Side-chain swaps in a minibinder against CheW

The target is the chemotaxis protein CheW from Spirochaetota.

Target sequence: MDALNKYLFFSVSNDLYCIPIMIVREIIRYEKITPMRDADNYLKGVINLRGKIIPIIDMRLKFGIEAKEYDDRTVFIIVDINGDKEVYNVGIAVDSVSDVIDVNSNQIEKTPEVGFKLKTEYLKGIAKIKNQIAMIIDMNKIVKTEDIIELTN

Starting binder, 78 residues: MLSKEELEKKLEKGGAGEILATLSNLSDEEIEKQIELIKKLADENPEFKDDYEGAKWMRDIVKEFREEQKKKKKKKKQ

All structures and outcomes here are computed, and none has been checked by experiment.

1. Entry for A16→D/D51→Q/W57→E: relative to the starting design, predicted binding deteriorates sharply. The variant cannot be placed reliably. Binder W57 had rested against target T111, P112, F116 and L118, and binder D51 had paired with target K119. Putting a charge on that largely nonpolar patch is a likely cause, though the swaps are not separated.

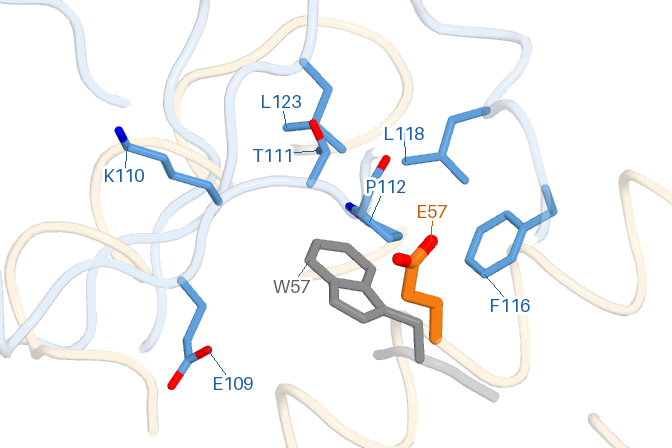
W57→E, overlaid on the earlier pose near target P112, F116 and L118, with the old side chain gray, the new one orange and target residues blue. Throughout, dashed lines are the polar contacts of just the one model drawn; the text goes by what most predictions agree on, which may be fewer bonds.

2. Our model estimates that L20→N/F65→S greatly diminishes binding. No dependable pose emerges. Binder F65 had covered target K128, N131, Q132 and I133, while L20 only grazed the target. Serine is probably too small and polar to replace that ring.

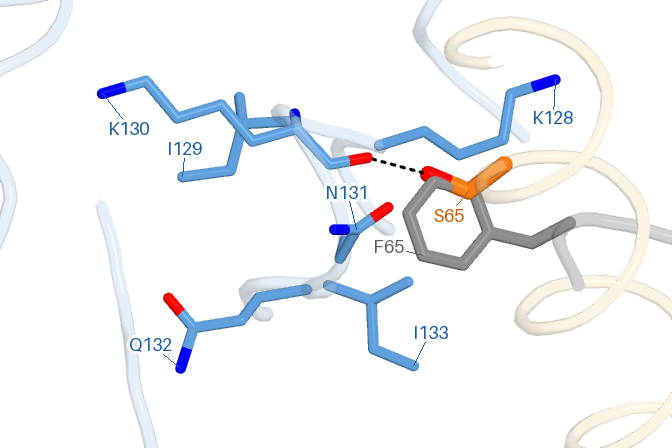
F65→S beside target K128, N131, Q132 and I133.

3. Note on E12→D/E18→Q: predicted binding goes up, and this variant becomes the incumbent. Binder E18 had held a negative charge close to target D15. Neutral Q18 hydrogen-bonds to that aspartate and still touches target I65. Binder position 12 makes no lasting contact either way, so relief of repulsion is the likelier explanation.

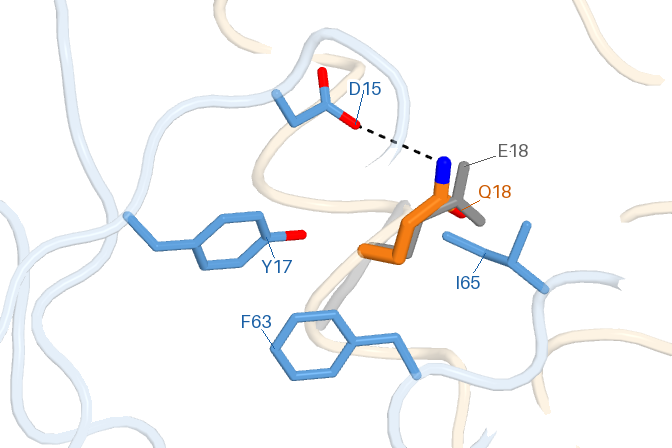
E18→Q with target D15, Y17, F63 and I65.

4. My read on D50→W/G54→M: probably a large loss in predicted affinity. Binder W50 adds target V114 to its contacts with F116 and K117, and binder M54 reaches target T111 and P112. However, the pose shifts, and binder Q18 loses target D15 and I65. The added bulk may be levering the binder out of position.

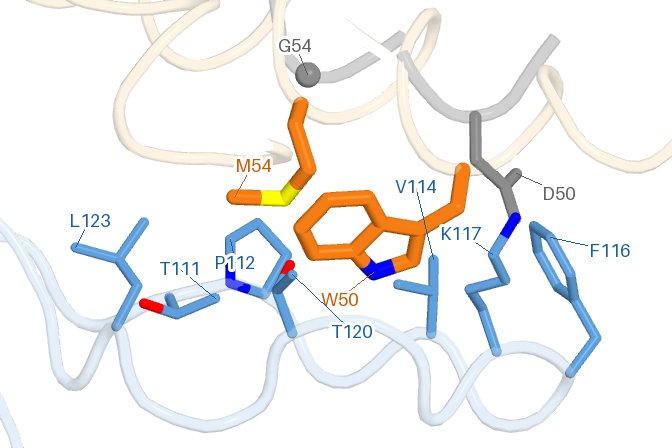
D50→W/G54→M among target T111, P112, V114, F116 and K117.

5. Following Q18→K/L20→T/V62→F, the target is expected to be bound far worse than by the incumbent. The placement becomes uncertain. The swaps replace binder Q18's hydrogen-bonding amide, shrink the leucine that met target L118, and enlarge the valine beside target I133. Any of these could be responsible.

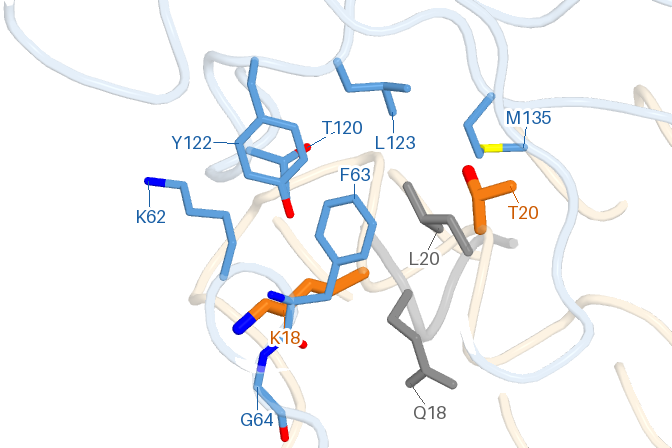
Q18→K/L20→T, overlaid on the earlier pose near target F63, Y122, L123 and M135.

6. Entry for A16→S/A21→V/M58→L: relative to the incumbent, predicted binding deteriorates. Binder V21 keeps alanine's contacts with target D15 and M135, and S16 remains marginal. Binder M58 had leaned on target M135, whereas L58 only brushes I126. The shorter, branched leucine may lack the necessary reach.

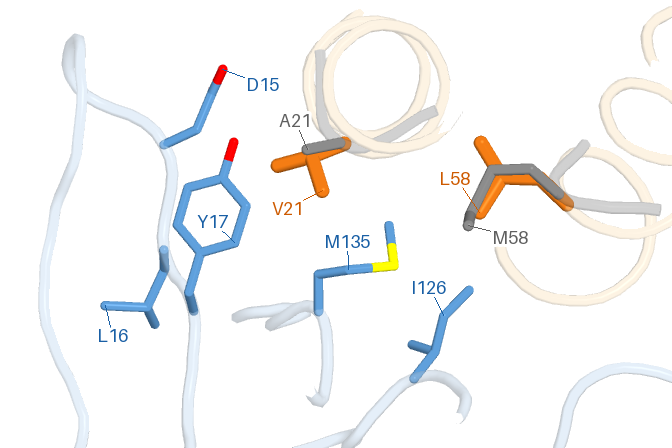
A21→V/M58→L near target D15, I126 and M135.

7. Our model estimates that G17→D/Q69→E greatly diminishes binding. It finds no convincing arrangement. Binder G17 had lain near target T120, Y122 and M135, where a carboxylate may not fit. Binder Q69 had hydrogen-bonded to the backbone of target K130, and glutamate cannot donate such a bond as glutamine can.

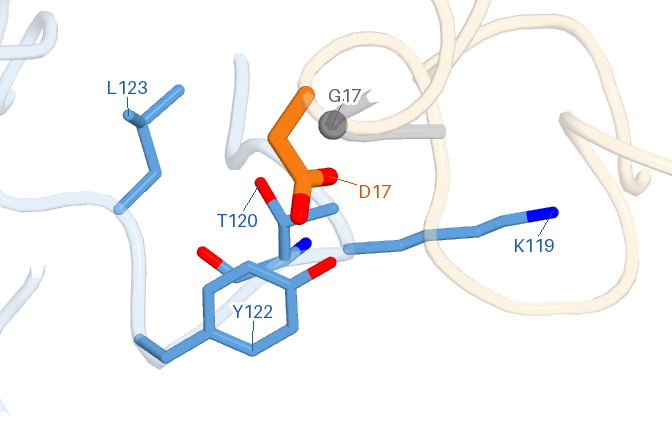
G17→D, overlaid on the earlier pose near target T120, Y122 and L123.

8. Note on A21→I/D51→Y/Q69→M: predicted binding stays about level, so the incumbent stands. Binder I21 adds target I133 and A134 to its contacts. Binder Y51 trades a salt bridge with target K119 for contact with L118, and binder M69 gives up the bond to target K130. New packing may be offsetting the lost polar contacts.

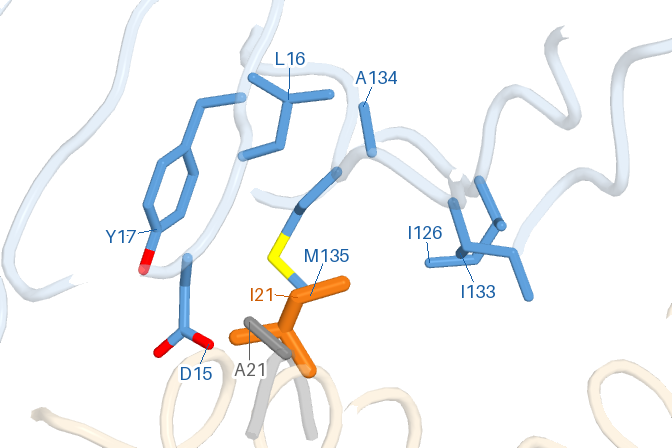
A21→I against target D15, I133, A134 and M135.

9. My read on L20→I/F48→K/E64→R: probably a loss in predicted affinity. Binder I20 leaves target L118 for I126 and M135, while K48 makes no steady contact. Binder R64 turns repulsion from target E109 into a salt bridge, but now faces the like charge of target K128. Binder Q18 and T22 also lose their bonds to target D15, which may outweigh the new bridge.

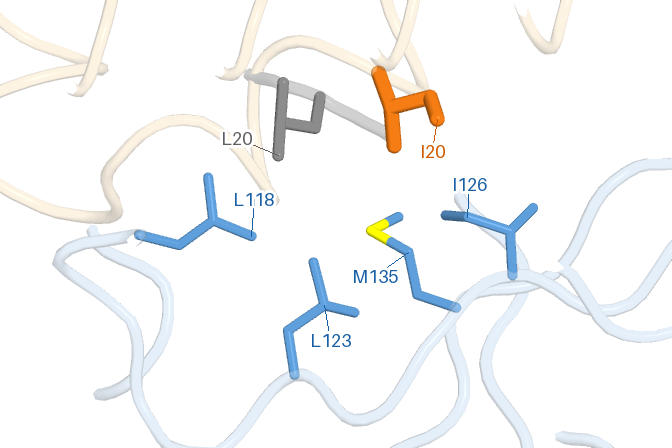
L20→I among target L118, L123, I126 and M135.

10. Following N25→L/D50→E/G54→Y, the target is expected to be bound far worse than by the incumbent. No trustworthy complex forms. Leucine cannot make binder N25's hydrogen bond to target D15. Tyrosine may also crowd the spot where binder G54 skimmed target F116 and L118, and neighboring D50 is lengthened at the same time.

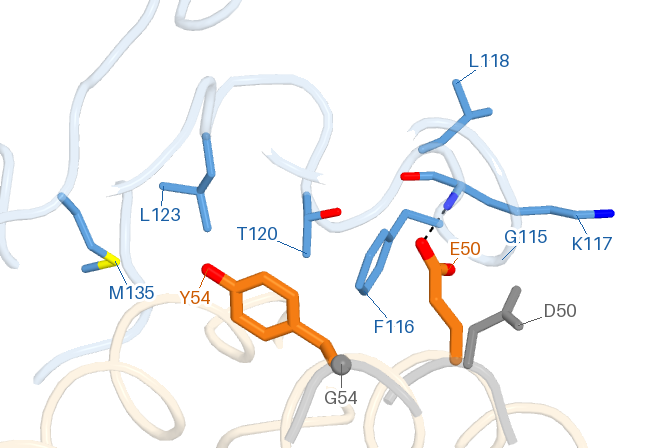
D50→E/G54→Y beside target F116, K117 and L118.

11. Entry for E47→R/F48→Y: predicted binding is essentially unchanged, and the incumbent stays. Binder residue 47 bonds to target K119 through the backbone both before and after, which may explain why reversing its charge matters little. Both aromatic rings at binder position 48 merely graze that lysine.

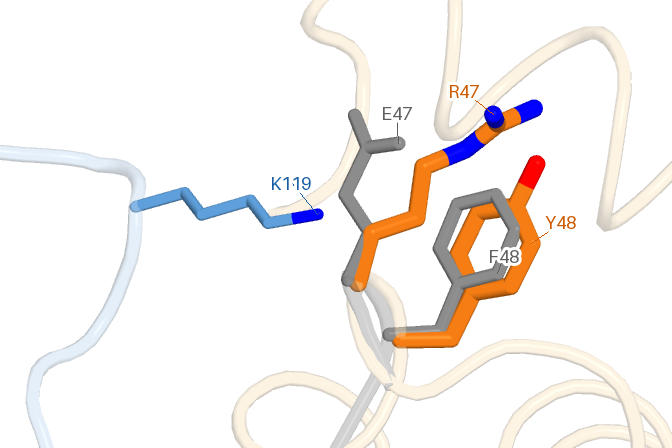
E47→R/F48→Y next to target K119.

12. Our model estimates that D50→E/E64→W greatly diminishes binding. The binder has no well-defined position. Binder D50 had nestled against target F116 and K117, and every variant enlarging it has fared badly, though always with other swaps. Tryptophan removes binder E64's repulsion from target E109, but may suit that charged neighborhood poorly.

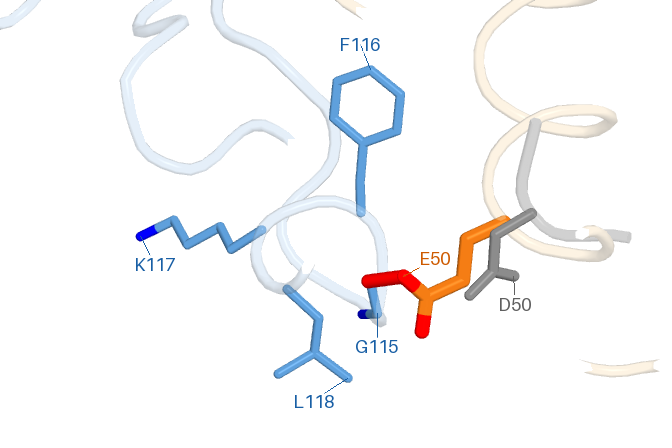
D50→E beside target G115, F116, K117 and L118.

13. Note on S24→Y/E47→W/E53→T: predicted binding goes down steeply. Binder Y24 adds a hydrogen bond to the backbone of target I133, W47 lies against target K119, and T53 moves from target F116 to G115. Elsewhere, binder Q18 and T22 lose target D15, and binder L20 loses target L118. The local gains seem to disturb the wider fit.

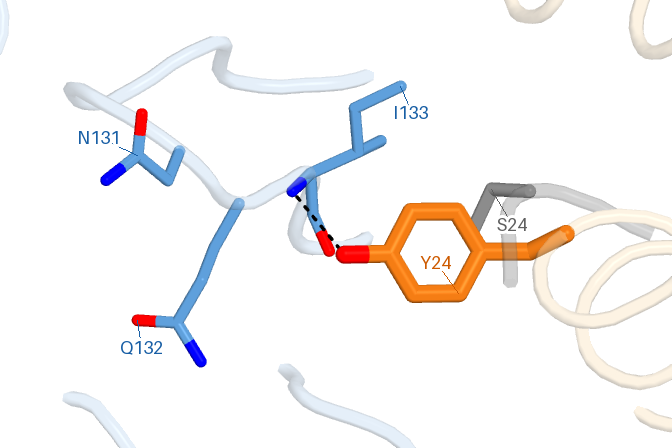
S24→Y near target N131, Q132 and I133.

14. My read on A21→D/E47→I/F65→R: probably a large loss in predicted affinity. The docking is unreliable. Aspartate at binder position 21 would face the like charge of target D15, and arginine at 65 would replace a well-seated ring with a positive charge beside target K128. Either could be costly.

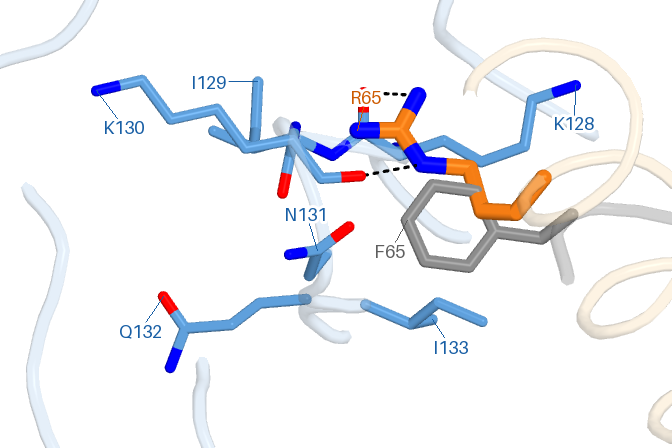
F65→R beside target K128, N131, Q132 and I133.

15. Following L11→F/L20→F/N25→R, the target is expected to be bound better than by the incumbent, and all three swaps carry forward. Binder F20 extends from target L118 to L123, and binder R25 turns a hydrogen bond with target D15 into a salt bridge. F11 has no steady contact, but binder G14 gains backbone bonds to target T120 and Y122. Fuller packing and charge pairing plausibly both help.

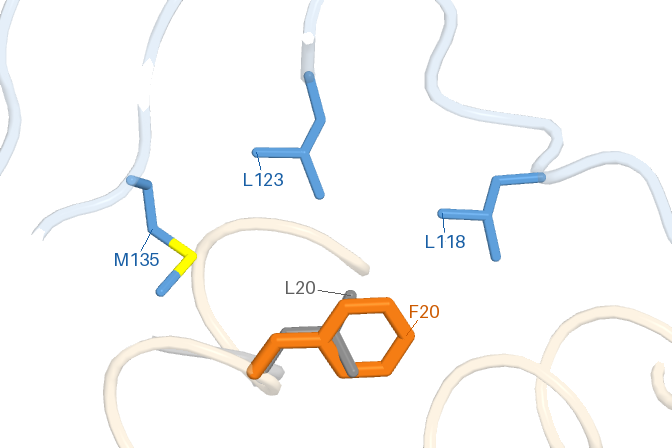
L20→F with target L118, L123 and M135.

16. Entry for A16→M/D51→T/R66→N: predicted binding improves, making this the incumbent. Binder A16 had scarcely reached target T120, whereas M16 lies against F116 and E121 and makes a backbone bond to E121. Binder T51 gives up the bridge to target K119, and position 66 stays off the interface. Binder F11 takes up target L118 as F20 leaves it, and binder Q18 switches from target D15 to Y17 and Y122. Methionine's reach may drive this rearrangement, though no variant isolates it.

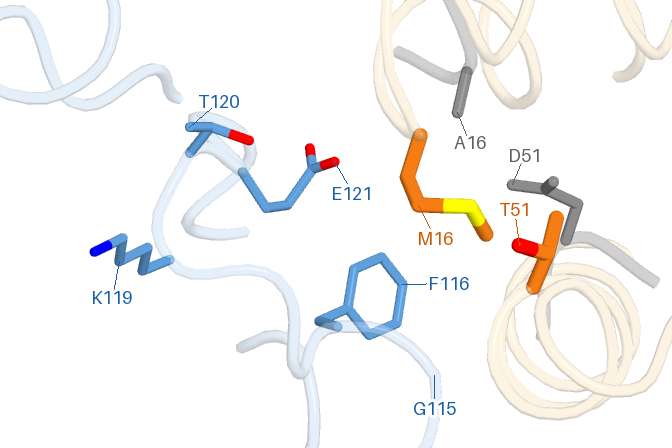
A16→M/D51→T near target F116, K119, T120 and E121.

17. Our model estimates that G15→A/G17→P/K74→G greatly diminishes binding. Binder P17 presses against target F63, Y122 and M135, where glycine made only light contacts, while A15 and G74 make no steady ones. Binder G14 loses its backbone bond to target Y122, and binder F11 loses target L118. Proline's rigid ring may distort this close approach.

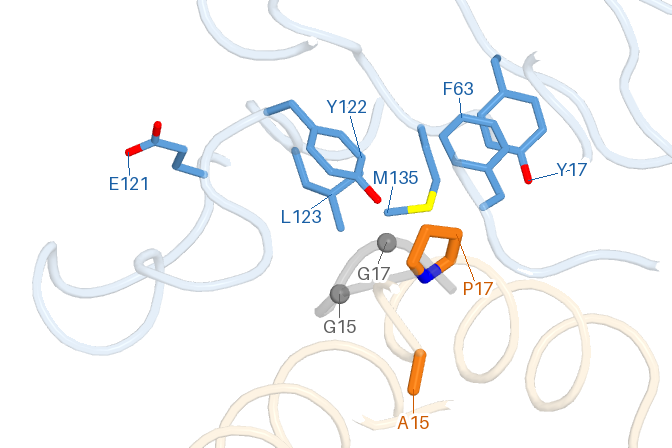
G17→P/G15→A near target F63, E121, Y122 and M135.

18. Note on F11→H/E68→D: predicted binding goes down steeply. Binder H11 loses phenylalanine's contact with target L118, and binder D68 loses the salt bridge to target K128. The pose shifts, and binder M16 lets go of target E121. A more polar ring and a shorter acid may each weaken a hold on the target.

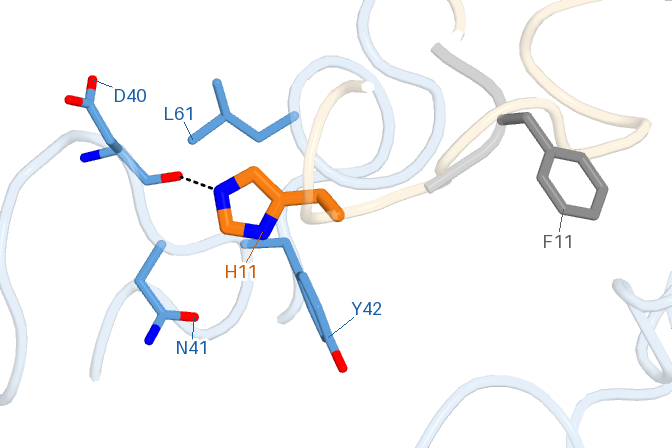
F11→H, with the old binder overlaid on the new pose, near target D40, N41, Y42 and L61.

19. My read on K4→E/G17→P/E47→K: probably a large loss in predicted affinity. Binder E4 makes no steady contact, and K47 only brushes target K119. Binder P17 again meets target F63, Y122 and M135, while binder F11, K13 and G14 lose the same contacts as in variant 17. The repetition with different companion swaps points to proline.

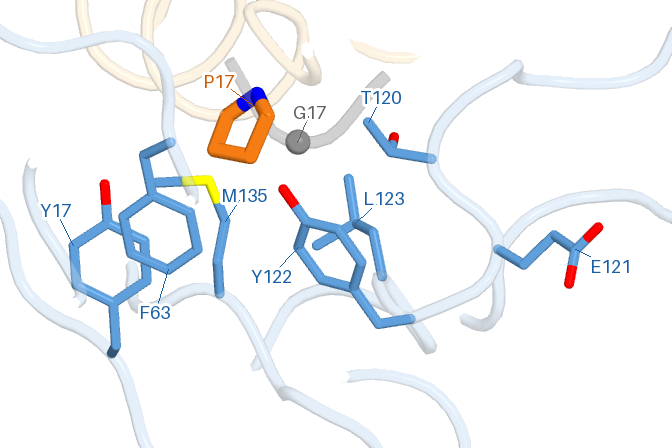
G17→P among target F63, T120, Y122 and M135.

The best design is variant 16, which carries E12→D/E18→Q, L11→F/L20→F/N25→R and A16→M/D51→T/R66→N. Its interface is modelled with confidence, and its predicted binding is far better than the starting design's.

Final binder: MLSKEELEKKFDKGGMGQIFATLSRLSDEEIEKQIELIKKLADENPEFKDTYEGAKWMRDIVKEFNEEQKKKKKKKKQ

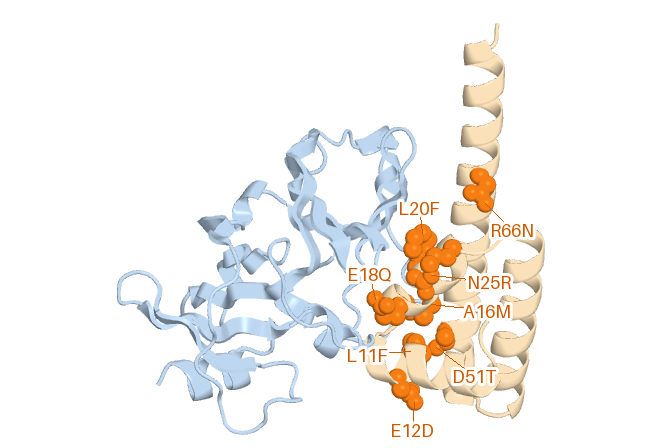
The final complex, with the target pale blue, the binder pale orange and the side chains that differ from the start as orange spheres.

The predictions favor large hydrophobic side chains across this face of CheW. Binder W57 covers the target's E109–P112 stretch, F116 and I126, with binder I61 and M58 alongside. Binder F65 covers target K128 and N131–I133. Binder F20 meets target I126, I133 and M135, binder M16 meets target F116 and E121, and binder F11 meets target L118.

Around target D15, they favor removing the acid at binder position 18 in favor of glutamine, with arginine at 25 and a nonpolar residue at 21. Target K128 pairs with a full-length glutamate at binder position 68. Binder D50 bonds to the backbone of target G115–K117, while the salt bridge from binder position 51 appears dispensable.

They favor keeping glycine at binder positions 17 and 54, and disfavor enlarging D50, adding acid near target D15, or making the main hydrophobic anchors polar. Extra contacts tend not to pay when existing bonds are lost elsewhere. Because every variant combines swaps, each single-position preference remains an inference.